# A minibinder for a gammaproteobacterial peroxiredoxin

The target is a thioredoxin-dependent peroxiredoxin from Gammaproteobacteria.

Target sequence: MGIFSSSLASELDIGIQAPQFELSDQVETVHELKDYLGKWVVIYFYPKDDTPGCIKEACAFRDDIATLQNLDVQVIGISVDTTESHGKFADKYSLQFPLLADIGGKVASSYGSLTKLGPLKLAKRHTFIIDSEGKLAKIYRSVKPATHSDEIIAEIKKLQN

Starting binder: SEEEALEAFLKYAKNEGYKLKKEILDEIKKAKLSEKEKASVLEVAETLYNDIVNMVKDEKDKDLKRKMEAFEAATKAMNEIKRALKAQ

Folding the sequences together gives this model.
Amino acid sequence: MGIFSSSLASELDIGIQAPQFELSDQVETVHELKDYLGKWVVIYFYPKDDTPGCIKEACAFRDDIATLQNLDVQVIGISVDTTESHGKFADKYSLQFPLLADIGGKVASSYGSLTKLGPLKLAKRHTFIIDSEGKLAKIYRSVKPATHSDEIIAEIKKLQN
Amino acid sequence: SEEEALEAFLKYAKNEGYKLKKEILDEIKKAKLSEKEKASVLEVAETLYNDIVNMVKDEKDKDLKRKMEAFEAATKAMNEIKRALKAQ
């Protein structure tokens, strides 16, 4: 499926600079992609806080967080929900990594990961691995929540080698 | 816990998922969508509702009636969305 199926985000290709962002997390701390230079970053977009698949995906990353930290990987979740919603979601499921509030969906759109239907905006379940220089290293557009964190760990180990 | 996940799942299927389904259907009726936009809407709907279907299939849960209710609601939502997109 490759690059053509990602033509909604037609600017994205492996090895190019990942789209920048400036978004607040669930405790109102502002994050920019450039803050993570020197580390690997996993950005996973998801449709909506506190929904079944999104809970499973977030909890799998949570359960693997020690392994990811040992690989010097920062996990970041992004949806169009508010920082308040992210706070409740993170508290409920003990999520310790940042959940960024992409109000209006502009960051999801720049990654080709936004569904827009009139005023309704929802991020697609897409994941982006970004290397320590801020460049796209891997793109996933067909994500299975329960096994995705393991898939990411395996890929990071391969890419860092 | 497993029990907490099941409760969240059942609440979503009955309440928030129903509200979101109605939002999606209402907006589909108002819009003239390109084939790319239809595919995008379908992708996100499959994410939201097929997750429920797959979780019902994978759960070891003694309350079969509540599992079947959630499965039926999610399946109905997907069928309604697909039909609305096709009728456009």

All structures and binding effects described here are predicted by computation, and none has been measured.

## Helix 3 and helix 1

p.Ala73Val is expected to improve binding. Neither alanine nor valine at this site in binder helix 3 keeps a contact with the target, so the benefit appears indirect. Binder Asp51 gains a hydrogen bond to the backbone of target Gly53, and binder Asp58 forms a salt bridge with target Lys56. These polar links may outweigh the packing lost between binder Thr47 and target Pro47 and between binder Met55 and target Pro52. The variant becomes the incumbent, the best design so far, on which new substitutions are made.

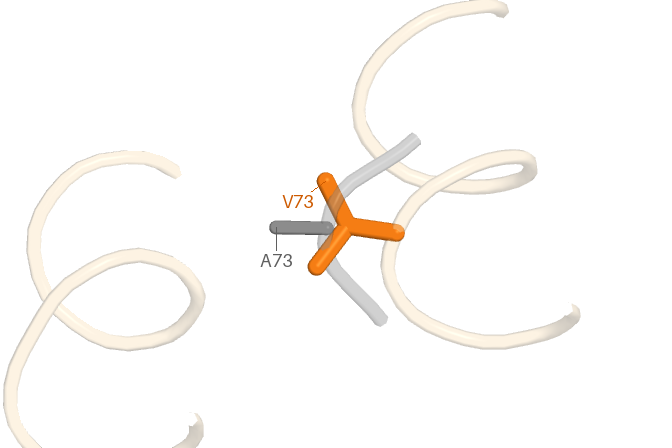
Close-up of p.Ala73Val, with the old side chain gray and the new one orange; target residues, blue in these close-ups, are too distant to appear here. Throughout, dashed lines are the polar contacts of just the one model drawn; the discussion ignores those that don't recur across predictions.

With p.Ala77Val, one turn further along helix 3, the binder's predicted hold on the target loosens. Position 77 has no lasting target contact before or after, but binder Val44 leaves target Pro47 and settles against target Lys124. In this setting, the branched side chain may nudge helix 2 out of place while adding no contact of its own. Ala77 stays.

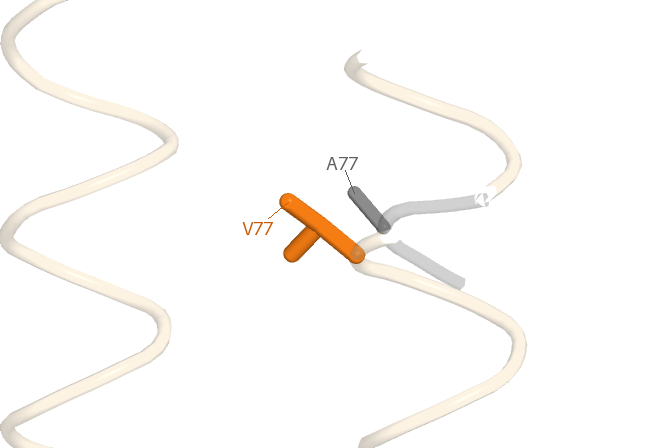
The site of p.Ala77Val, with no target residue near enough to draw.

Under p.Phe9Tyr, p.Glu23Asp and p.Glu27Ala together, all in helix 1, computed affinity goes down. Binder Tyr9 rests on target Pro52 as phenylalanine does. The shorter Asp23 loses a marginal touch on target Leu120, and Ala27 keeps target Leu117 but no longer reaches Pro119. Binder Val44 also leaves target Pro47. Lost packing is a plausible cause, though no one substitution can be blamed, and all three are dropped.

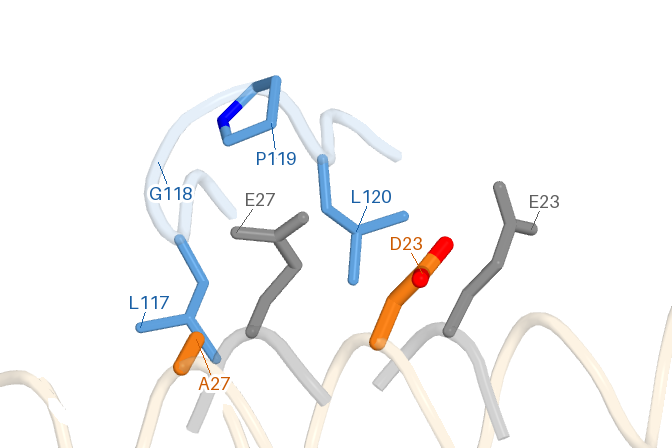
p.Glu27Ala and p.Glu23Asp beside target Leu117, Gly118, Pro119 and Leu120.

p.Leu20Tyr is expected to weaken binding sharply. In the incumbent, this helix 1 leucine lies against target Leu120 and Leu122, a good match of aliphatic side chains. The variant yields no reliable bound arrangement, so its contacts cannot be read. A larger, rigid ring with a polar hydroxyl may fit this hydrophobic patch poorly. Leu20 is retained.

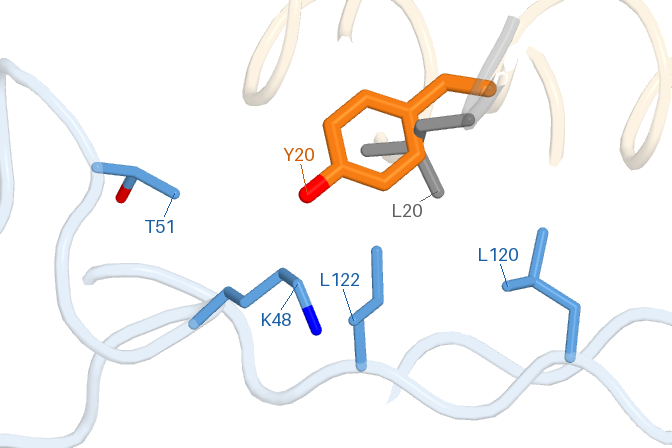
p.Leu20Tyr with target Lys48, Thr51, Leu120 and Leu122.

## Helix 2, helix 3 and the loop between them

With p.Asn54Asp, in helix 2, the modelled hold tightens. The asparagine has no persistent target partner, whereas the aspartate just reaches target Lys56. Binder Met55 also regains its packing against target Pro52. Aspartate adds a negative charge with almost no change in size, so attraction to the lysine may help even without close contact. This variant is the new incumbent.

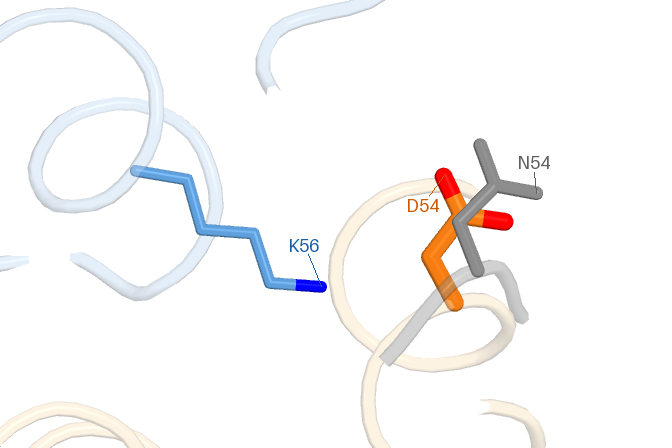
p.Asn54Asp and target Lys56.

Under p.Ala77Val, now made alongside binder Asp54, predicted affinity falls steeply. The valine again finds no steady partner on the target, and binder Val44 again trades target Pro47 for Lys124. The repeat suggests the same disturbance of helix 2, although the contacts do not explain why the penalty is larger. The incumbent stands.

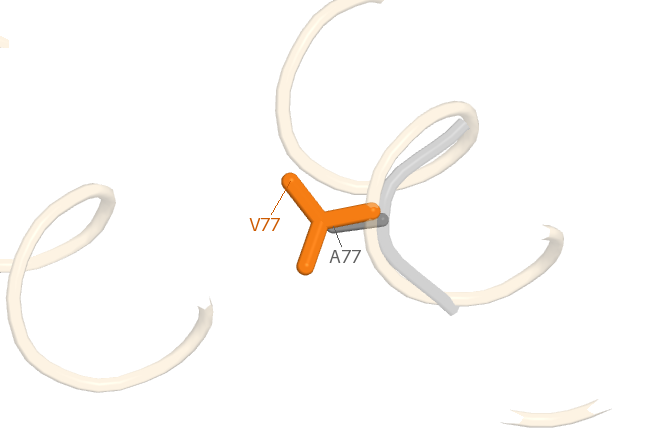
p.Ala77Val in the Asp54 binder, with no target residue within drawing range.

p.Glu59Lys is expected to leave binding much as it is. The position lies in the binder loop after helix 2, and neither side chain engages the target, which probably explains why even a charge reversal matters so little. Glu59 is kept.

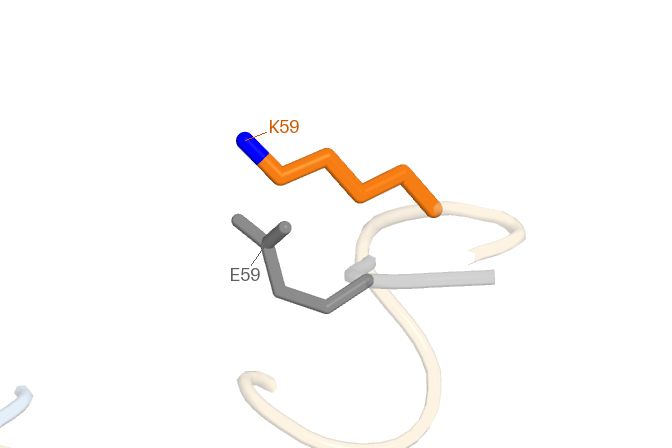
The site of p.Glu59Lys, with no target residue close enough to show.

With p.Tyr18Lys and p.Lys21Phe in helix 1 and p.Ala77Val in helix 3, the predicted hold tightens greatly. The binder shifts on the target, and Val77 now packs against target Lys48 and Leu122. Binder Ala70 meets target Pro52, and binder Val73 meets target Asp50 and Thr51. Meanwhile, binder Phe9 and Tyr12 release target Pro52, and Tyr12 also leaves target Thr51. In effect, helix 3 takes over this patch from helix 1.

Positions 18 and 21 have no stable target contact in either design. They may alter how the binder's helices sit together, letting a valine that is unfavorable alone reach a leucine and the hydrocarbon stem of a lysine. This variant cannot apportion the credit, and all three substitutions pass into the new incumbent.

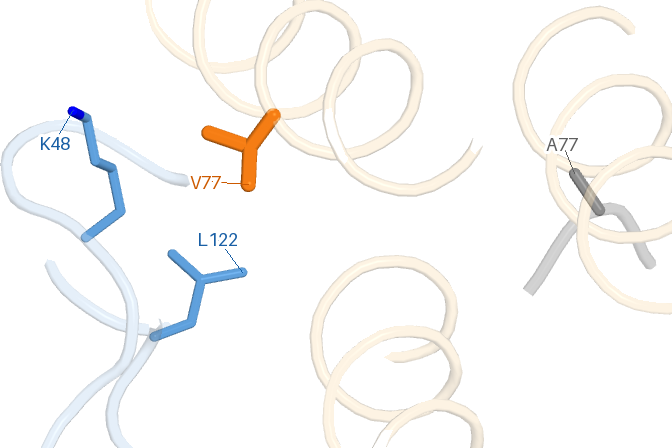
p.Ala77Val with target Lys48 and Leu122, the previous binder superposed on the new pose.

## Around target Lys124 and Asp50

Under p.Ser40Gly, in helix 2, computed affinity holds steady. Removing the serine hydroxyl costs hydrogen bonds to target Thr115 and Lys124, but the backbone hydrogen bond to Thr115 survives. The side-chain bonds seem to add little net benefit, perhaps because water can replace them. The incumbent keeps Ser40.

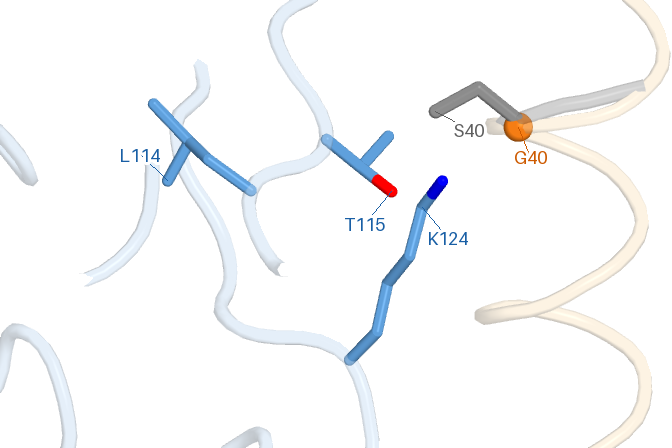
p.Ser40Gly beside target Leu114, Thr115 and Lys124.

p.Glu43Asp is expected to make little difference to binding. In helix 2, Glu43 lies against target Lys124, forms a salt bridge with it and hydrogen-bonds to target His126. Aspartate, one methylene shorter, only grazes the lysine, while binder Asp51 picks up packing on target Pro52. Either that gain compensates or the glutamate's polar links are worth less than they look. The substitution is not adopted.

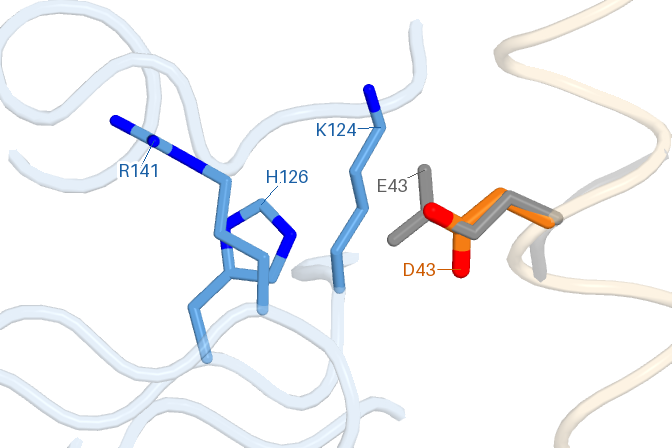
p.Glu43Asp with target Lys124, His126 and Arg141.

With p.Glu69Trp, in helix 3, the modelled hold is essentially unchanged. The glutamate only brushes target Lys92, whereas tryptophan lies against target Asp50. Binder Asp51, Ala70 and Val73 add contacts with target Pro52, Thr51 and Lys48, respectively. The extra packing brings no clear advantage, possibly because covering a charged aspartate with a large ring carries a cost. Glu69 stays.

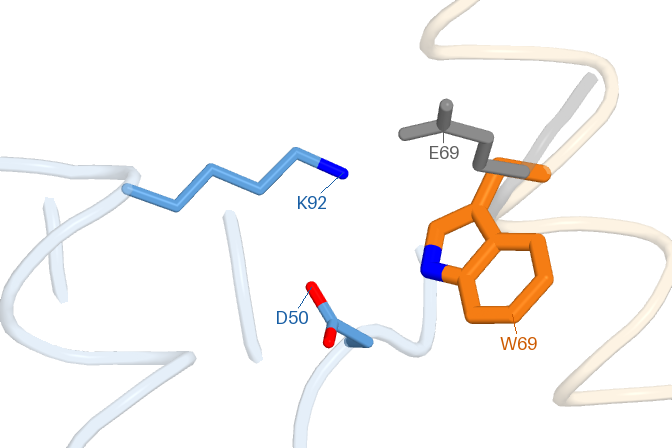
p.Glu69Trp with target Asp50 and Lys92.

Under p.Glu43Thr, predicted affinity stays about level. Threonine still packs against target Lys124 but loses the salt bridge and the hydrogen bond to target His126, with no gain elsewhere. Taken with the aspartate variant, this suggests that binder position 43 needs neither a negative charge nor a long reach. The incumbent is unchanged.

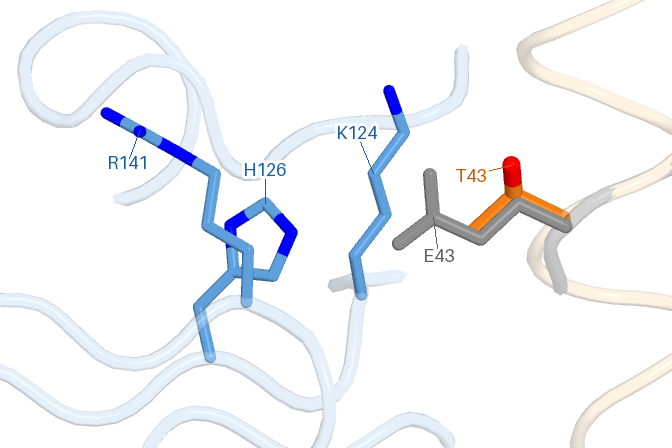
p.Glu43Thr beside target Lys124, His126 and Arg141.

## Helix 3 against the target surface

p.Val73Ala is expected to leave binding about the same. Alanine touches target Asp50 and Thr51 just as valine does, so a methyl group appears sufficient in the present pose. The earlier advantage of valine seems to depend on the design in which it arises. With nothing gained, Val73 remains.

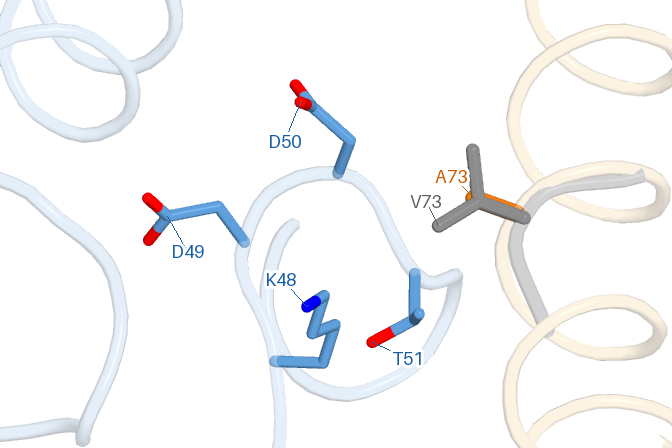
p.Val73Ala with target Lys48, Asp49, Asp50 and Thr51.

With p.Lys18Tyr, p.Glu59Phe and p.Val73Ala, the computed hold scarcely changes. Binder positions 18 and 59 remain without firm target contacts, Ala73 keeps target Asp50 and Thr51, and binder Asp51 adds target Pro52. Lys18 therefore looks dispensable, which points to Phe21 as the likelier partner of Val77 in the earlier large gain. None of these substitutions is carried forward.

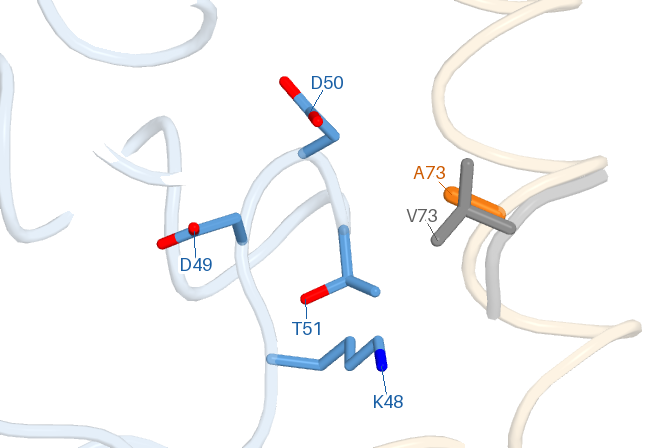
The p.Val73Ala site of this combined variant, with target Lys48, Asp49, Asp50 and Thr51.

Under p.Glu80Tyr, further along helix 3, modelled affinity holds roughly steady. Tyrosine turns a glancing touch on target Leu120 into proper packing. An aromatic ring is a reasonable neighbor for leucine, and the contacts do not explain the lack of benefit. Glu80 is retained.

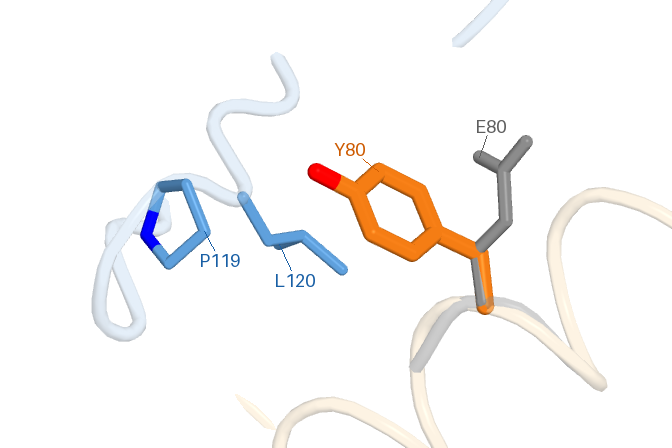
p.Glu80Tyr beside target Pro119 and Leu120.

Together, p.Lys18Tyr, p.Val73Ala and p.Val77Ala are expected to weaken binding severely. The binder shifts, and positions 73 and 77 both lose their target contacts. Binder Ala70 and Ala74 leave target Pro52 and Thr51, respectively, and the salt bridge from binder Asp58 to target Lys56 breaks. Binder Phe9 and Tyr12 return to the patch that helix 3 vacates.

Because the other two substitutions are tolerated in an earlier combination, loss of Val77 is the likeliest cause, though it is not tested alone. Binder Phe21 is still present and apparently cannot maintain the pose by itself. The variant is discarded.

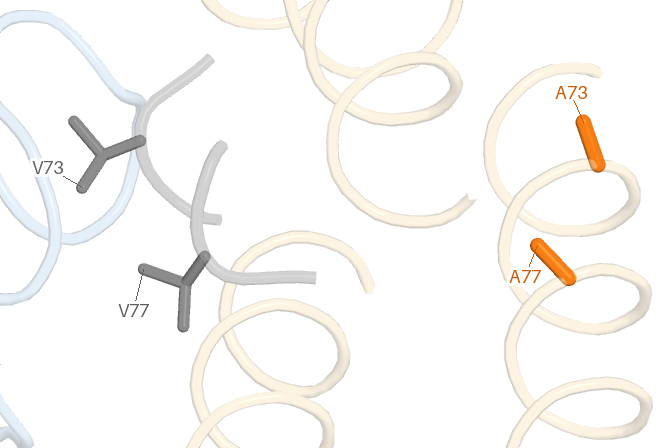
p.Val73Ala and p.Val77Ala, with the previous binder superposed on the new pose and no target residue near enough to draw.

## The whole interface

The best design carries p.Tyr18Lys, p.Lys21Phe, p.Asn54Asp, p.Ala73Val and p.Ala77Val. It is predicted to bind far better than the starting binder, through a confidently modelled interface.

Final binder: SEEEALEAFLKYAKNEGKKLFKEILDEIKKAKLSEKEKASVLEVAETLYNDIVDMVKDEKDKDLKRKMEAFEVATKVMNEIKRALKAQ

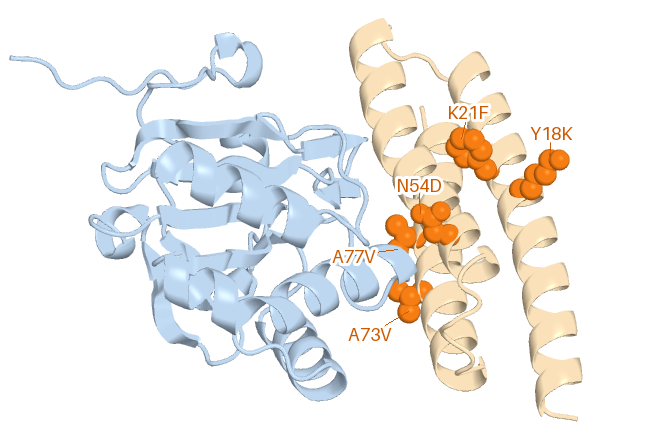
The final complex, with the target pale blue, the binder pale orange and the side chains that differ from the start as orange spheres.

The predictions favor aliphatic side chains from helices 2 and 3 over target Leu117, Leu120 and Leu122. Binder Val41, Val44, Val77, Ile81, Ala84 and Leu85 supply them, joined by Leu33 from a loop. Valine at 77 appears central, but is favored only in designs that also carry Phe21. Small nonpolar residues at binder positions 70, 73 and 74 suit the target stretch from Asp50 to Pro52, with either alanine or valine serving at 73.

Acidic residues are favored near target Lys56 and Arg125. Binder Asp58 pairs with the lysine, and binder Asp51 pairs with the arginine while hydrogen-bonding to the backbone of target Gly53. Binder Asp54 improves predicted binding when introduced, although it is not a firm contact in the final complex. Binder positions 40, 43, 59, 69 and 80 tolerate the replacements tried, and large aromatics at 69 or 80 add contact without a predicted gain.

The predictions argue against valine at 77 without the accompanying helix 1 change, and against returning it to alanine once helix 3 is seated. In the earlier pose, they also disfavor tyrosine at 20 and the combined changes at 9, 23 and 27. Every variant that pulls binder Val44 off target Pro47 fares worse, so that contact looks worth preserving.